The starting design is a nanobody set against the bacterial Clp protease adapter protein ClpS.

Target: MAVQGQTREKTRINIREPKHYKVIMHNDDFTSMEFVVEILVDIFKKDTFEAERLMLMVHESGRAVVGIYPYDIAATKVNSALMRAKEEGFPFRMTLEEEK

Starting nanobody: QVQLQESGGGLVQAGGSLRLSCTTSGFPFSILIMSWFRQAPGEEREFVGEIRYYTGETRYADSVKGRFTISRDNAKNTFYLQMNSLKTEDTAVYYCARRRTFHWSDDSEEYFDPWGQGTQVTVSS

Predicted structure:
């Protein structure tokens, strides 16, 4: 019995790595720190140690990279975070920045 | 509704020790940074120190470093200020206060909410 050595269909799959985006958290003087840790744990899946460290990094540096994701995932997470901030009345800001 | 209440103040001799308590109630979250302040007559409130919830890290004003220790008991919703080697200049009303904002430029009172009502510590010579 002959072994089929050729694929039947040569669909050319051009698999490019999707562009990745940094999700960046920015400081402000009004958003509560407990809210920020809650966002980092619930939406960005940080453990509580990492969440506290990121929160304090924003305090020291004005901004911190929360995570790096493909665009659709990054945008979805940011939109969820900003919606929760709006519900609480906080001016909390997150932005996207292309990695590279 | 949310409430901080200090207790344990009193009169103590110089060189003595005293432990203050700050009991919390009504908070729908774990307080991430609790701070202690003090205010001598005619002075502004002065930062004493603070404790972080998850890491347990503490920070102290230079004037009390090595003599004061902040700790907490989560089961009792209580924060403590252990004051050792007390000096007459430690005489003040002591307050606990929750650091509210995730960004701040210093330890000014404006970054804290709520505040307790205070407990008097008097150190006699």
């Amino acid at each position: 019995m002959a072994v089929q050595g050729q694929t039947r269909e040569k669909t050319r799959i051009n698999i490019r790595e999707p562009k990745h985006y940094k999700v960046i958290m920015h400081n402000d003087d009004f958003t509560s720190m407990e809210f920020v840790v809650e966002i980092l744990v619930d939406i960005f899946k940080k453990d509580t140690f990492e969440a506290e460290r990121l929160m304090l990094m924003v305090h020291e540096s004005g901004r911190a990279v929360v995570g790096i994701y493909p665009y659709d995932i990054a945008a979805t997470k940011v939109n969820s975070a900003l919606m929760r901030a709006k519900e609480e009345g906080f001016p909390f800001r997150m932005t996207l920045e292309e990695e590279k | 509704q949310v409430q901080l209440q200090e207790s344990g103040g009193g009169l103590v001799q110089a060189g003595g020790s005293l432990r203050l308590s700050c009991t919390t109630s009504g908070f729908p979250f774990s307080i991430l940074i609790m701070s202690w302040f003090r205010q001598a007559p005619g002075e502004e409130r002065e930062f004493v120190g603070e404790i972080r919830y998850y890491t347990g890290e503490t920070r102290y004003a230079d004037s009390v470093k090595g003599r004061f220790t902040i700790s907490r008991d989560n089961a009792k919703n209580t924060f403590y200020l252990q004051m050792n080697s007390l000096k007459t200049e430690d005489t003040a009303v002591y307050y606990c206060a929750r650091r509210r904002t995730f960004h701040w430029s210093d330890d000014s009172e404006e970054y804290f909410d709520p505040w307790g009502q205070g407990t008097q510590v008097t150190v006699s010579s």

Numbering is sequential along each chain. In CDR3, F102 nestles among target residues including M33, V36 and M55, while R100 and F102 make backbone hydrogen bonds to target M33 and T31, and R98 forms a salt bridge with target E34. CDR1 and CDR2 rest against the target's helices. All structures, and every verdict on whether binding rises or falls, are computed rather than measured. Each mutant is built on the reference, the best design so far.

R99L+F102V is predicted to bind far more weakly than the reference. R99 lay against target M33, and valine cannot fill the space of the F102 ring. Lost hydrophobic packing is a plausible cause, but the mutant cannot be placed reliably on the target.

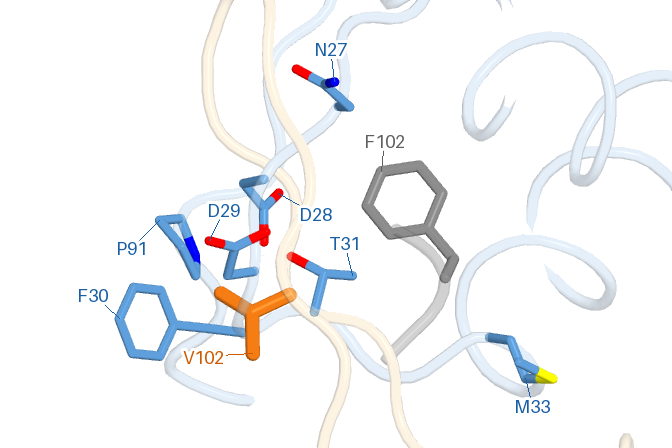
F102V is overlaid on the earlier pose near target T31 and M33, with the old side chain gray, the new one orange and target residues blue. Only one of the repeated predictions is pictured each time, with dashes for its possible hydrogen bonds; the text follows the consensus of the predictions, so the two can differ.

Next to the reference, F102L+H103L+W104N is expected to bind worse. It removes the rings from this stretch of CDR3, where H103 hydrogen-bonded to target N27 and D29, and W104 to target H59. With no dependable model of the complex, the blame cannot be divided.

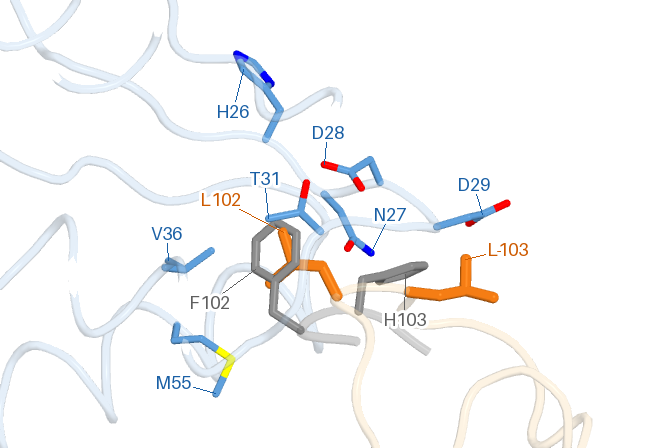
F102L and H103L are shown with target N27, D29 and M55.

The predicted effect of I31V+R100D+H103S is severely detrimental. Binder I31 had no stable contact, whereas R100 and H103 hydrogen-bonded to the target loop around D29. Aspartate may be unwelcome near this acidic surface, though the mutant's position is uncertain.

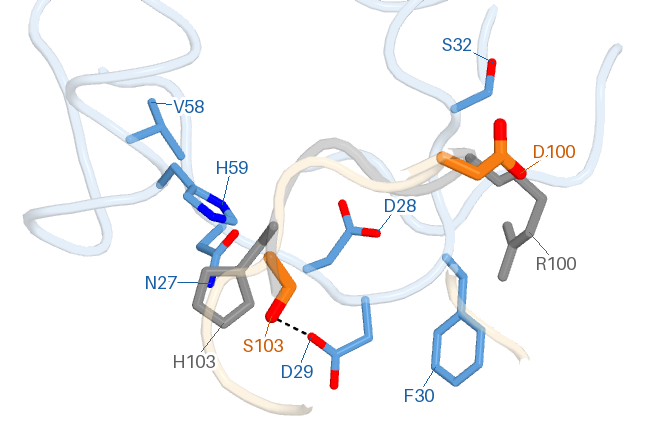
H103S and R100D appear with target N27, D29 and F30.

Under L32I+I33Q+F102Y, computed affinity drops sharply, and no clear binding mode emerges. All the replaced side chains touched target M33, so the new amide and hydroxyl may be too polar for the surroundings of that methionine.

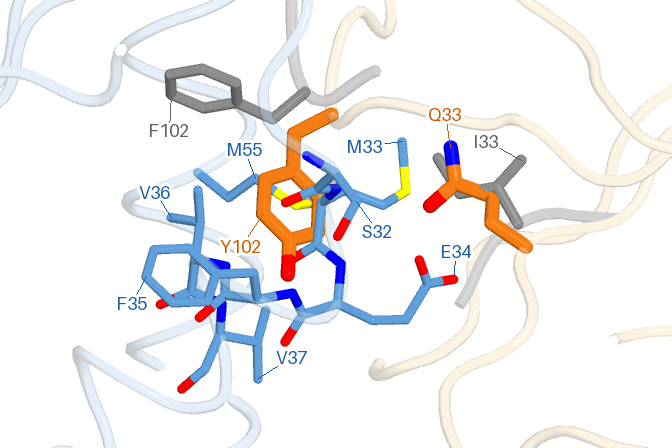
F102Y and I33Q are overlaid on the earlier pose around target M33, V36 and M55.

In the S30H+Y54R mutant, modelled recognition of the target is far poorer. Binder S30 only grazed target E34, and Y54 leaned on target T48. Adding a positive charge near target E52 might look attractive, but no trustworthy pose results, and the old contacts do not explain so large a loss.

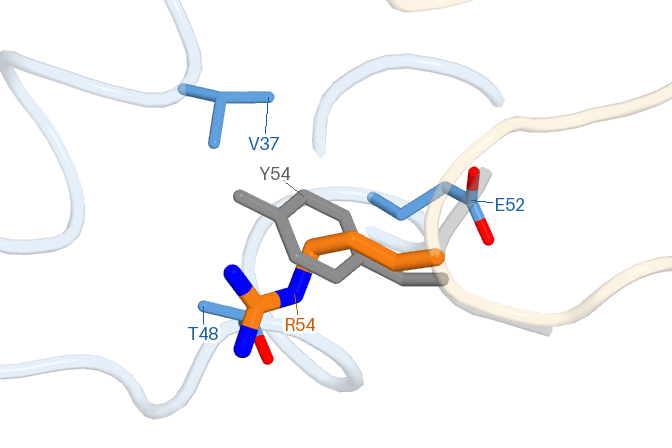
Y54R is overlaid on the earlier pose beside target T48 and E52.

Y54F+W104G comes out weaker than the reference in predicted binding, with its placement unresolved. Phenylalanine keeps the ring that met target T48. Glycine removes the indole that lay against target M33 and H59 and may loosen CDR3, although neither substitution is tested alone.

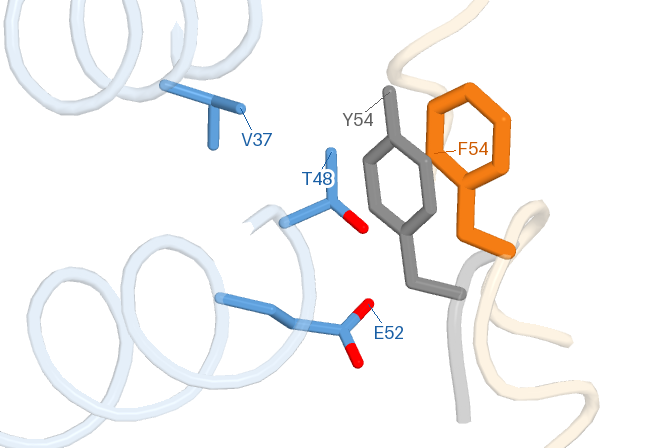
Y54F is overlaid on the earlier pose near target V37, T48 and E52.

Compared with the reference, M34V+H103S is predicted to bind better, and it becomes the new reference. Binder position 34 has no lasting target contact before or after. S103 still touches target N27 but gives up histidine's hydrogen bonds to target N27 and D29. Those bonds therefore look dispensable, though the contacts do not explain the gain.

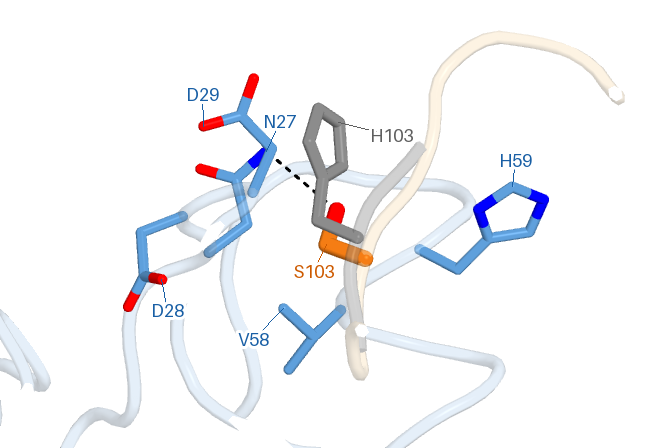
H103S is shown with target N27, D29 and H59.

F29L+Y54F has an unfavorable effect on computed binding. Leucine loses the contact F29 made with target E34, and R100 loses its hydrogen bond to the backbone of target F30. F54 keeps target T48 and adds target F49 and a backbone hydrogen bond to target E52, but these and other new contacts apparently do not compensate.

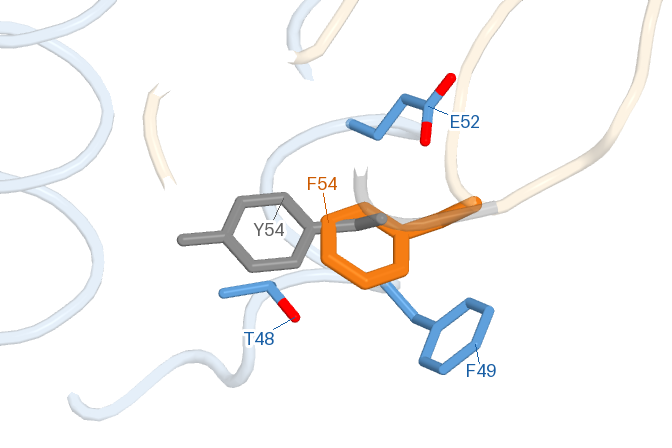
Y54F appears beside target T48, F49 and E52.

With P28T+W104E, predicted affinity rises, and both substitutions are carried forward. E104 gives up tryptophan's contacts with target M33 and H59, and the nanobody shifts. The backbone of T28 now hydrogen-bonds to target T48, S30 hydrogen-bonds to target E52, and F29 reaches target M55. Closer engagement of CDR1 seems to outweigh what CDR3 surrenders, though either substitution could drive the move.

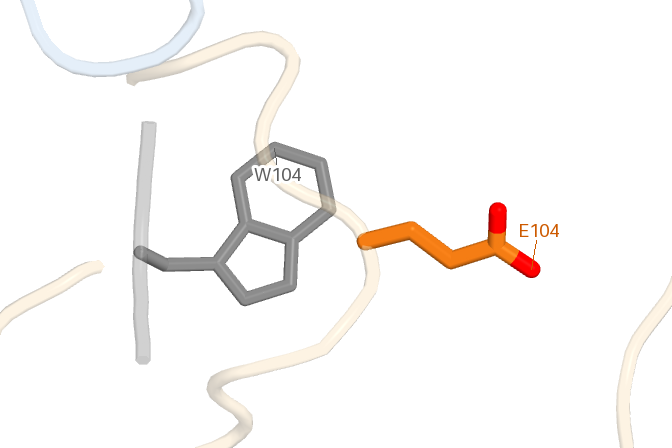
W104E is shown with the old binder laid onto the new pose and no target residue close enough to draw.

For L32Y+T101P, expected recognition of the target is much poorer, and the complex cannot be modelled with confidence. L32 sat against target M33 and L56, where tyrosine may be too bulky. T101 hydrogen-bonded to the backbone of target D29, and proline has neither a hydroxyl nor an amide hydrogen to donate.

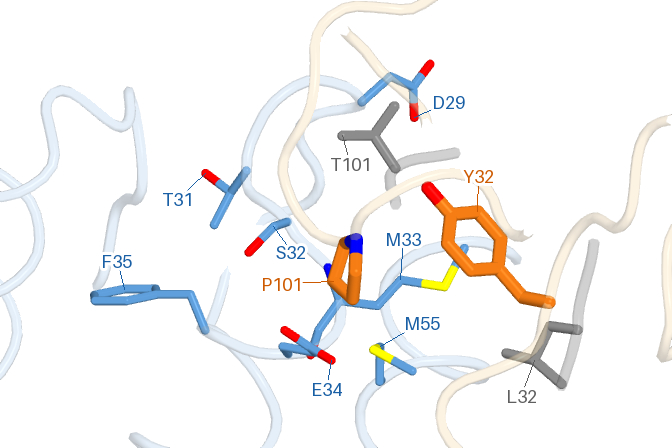
L32Y and T101P are overlaid on the earlier pose near target D29, M33 and M55.

R100K+Y111L gives stronger predicted binding than the reference and takes its place. Lysine retains both the positive charge and the backbone hydrogen bond to target M33, while position 111 has no persistent target contact in either form. Binder D113 no longer sits close to target E34, so relief of charge repulsion may contribute.

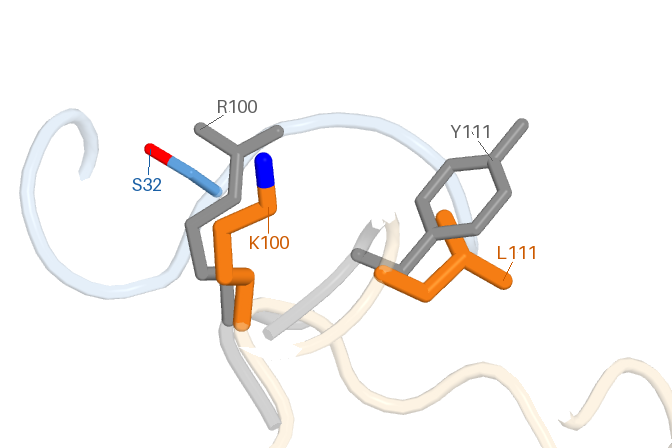
R100K and Y111L are shown with target S32.

Beside this reference, R52G+K100I is expected to bind far worse, with no reliable pose. Binder R52 only brushed target H59, and K100 bonded through its backbone. Both substitutions remove positive charge, however, which may matter on an acidic target surface even without a direct salt bridge.

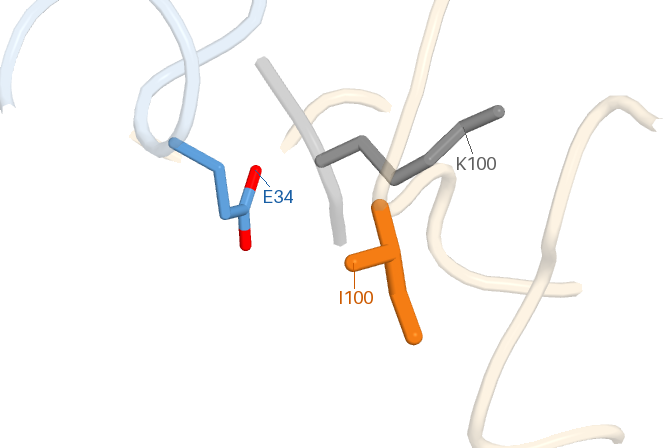
K100I appears near target E34.

The effect of R99I+K100T on modelled binding is also strongly detrimental. R99 made only glancing contact with target M33. Again positive charges disappear, and β-branched residues might also distort the backbone that bonds to target M33, but the mutant's placement is too uncertain to tell.

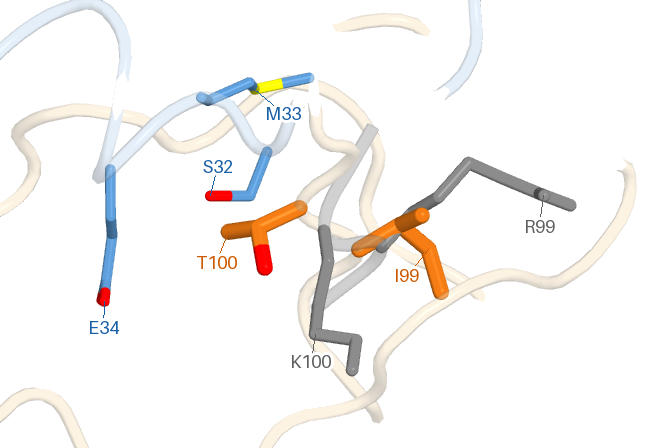
K100T and R99I are overlaid on the earlier pose by target S32, M33 and E34.

Under F29L+L32F, predicted affinity falls steeply. F29 lay across target M33, E34, V37 and M55, whereas leucine meets only target V37 and E52. F32 loses the hold L32 had on target M33 and L56, and binder I31 moves against that part of the site near L56. Swapping the side chains preserves overall hydrophobicity, so shape probably matters here.

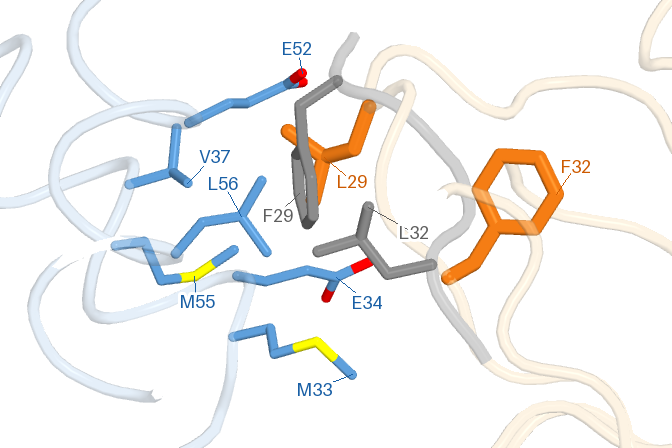
F29L and L32F are shown with target M33, V37, M55 and L56.

In the I31V+Y53S+Y54F mutant, computed recognition improves, making it the reference. Binder positions 31 and 53 form no regular contacts before or after. Since the shift, residue 54 has rested on target L56 and H59, and phenylalanine keeps that packing while losing the hydrogen bond to H59. The ring seems sufficient, but the gain has no evident source in the contacts. I31V and Y54F both appeared in earlier losers, a reminder that a group's result is no verdict on each member.

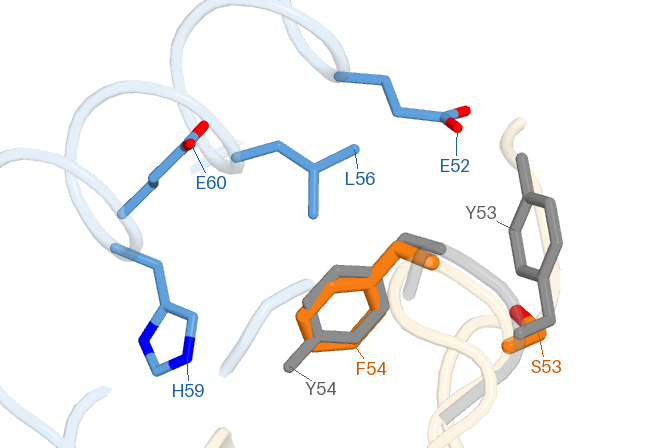
Y54F and Y53S appear with target E52, L56 and H59.

S30L+K100P is far weaker than the reference in predicted binding and finds no convincing pose. Leucine lacks the hydroxyl that S30 offered target E52. Proline restricts the backbone and removes a positive charge, and it may disrupt the hydrogen bond between position 100 and target M33.

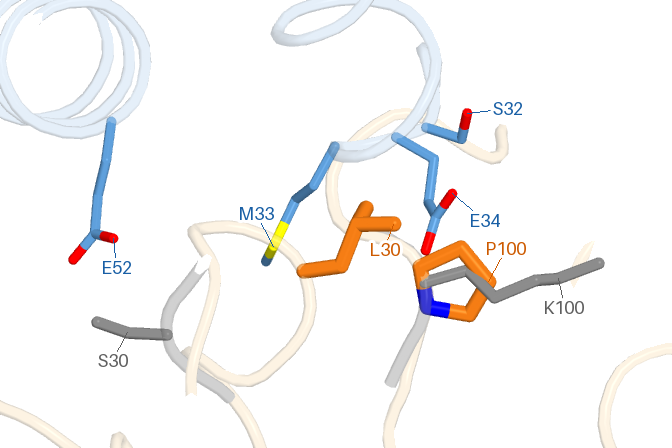
K100P and S30L are overlaid on the earlier pose near target M33 and E52.

Relative to the reference, T28Y+S30D is expected to bind much worse. Y28 loses the backbone hydrogen bond to target T48, and D30 puts a negative charge beside target E52, where serine had hydrogen-bonded. F29 also loses contact with target M33, E34 and V37, suggesting that repulsion, added bulk or both dislodge CDR1.

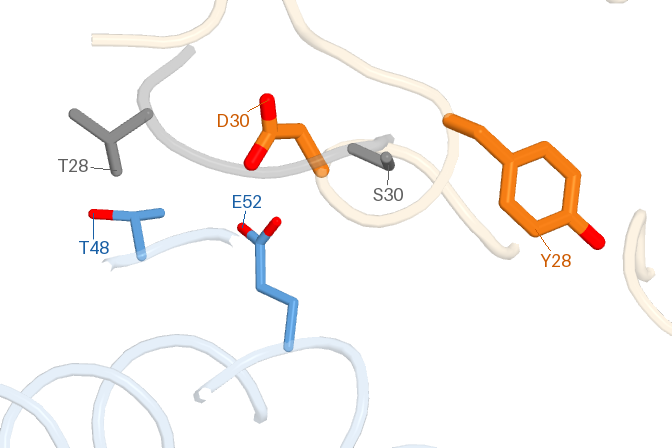
S30D and T28Y are shown with target T48 and E52.

The best design overall is thus the reference established by I31V+Y53S+Y54F. It carries P28T+I31V+M34V+Y53S+Y54F+R100K+H103S+W104E+Y111L, has a confidently modelled interface, and is predicted to bind far better than the start.

Final nanobody: QVQLQESGGGLVQAGGSLRLSCTTSGFTFSVLIVSWFRQAPGEEREFVGEIRSFTGETRYADSVKGRFTISRDNAKNTFYLQMNSLKTEDTAVYYCARRKTFSESDDSEELFDPWGQGTQVTVSS

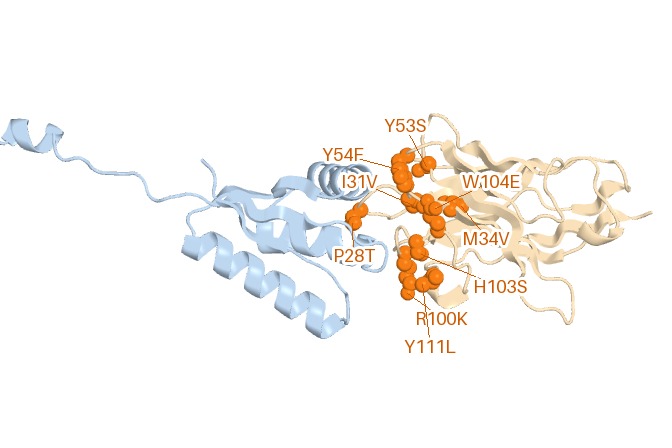
The final complex shows the target in pale blue and the binder in pale orange, with side chains that differ from the start as orange spheres.

The predictions favor a binder that covers the patch formed by target M33, V37, M55, L56 and H59 with well-fitted nonpolar side chains: phenylalanine at 29 and 102, aliphatic residues at 32 and 33, and an aromatic ring at 54. Small polar residues suit the rim, where T28 and S30 hydrogen-bond to target T48 and E52, and T101 and S103 to the backbone of target D29. Positive residues complete the interface: R98 pairs with target E34, R52 hydrogen-bonds to target H59, and K100 holds target M33 backbone to backbone. Large rings at 103 and 104 are not required.

Because the substitutions came in groups, the warnings are inferences. The predictions argue against reshaping binder positions 29, 32 and 102, replacing serine at 30 with a bulky or acidic residue, stripping positive charge from 52, 99 and 100, and putting proline at 100 or 101.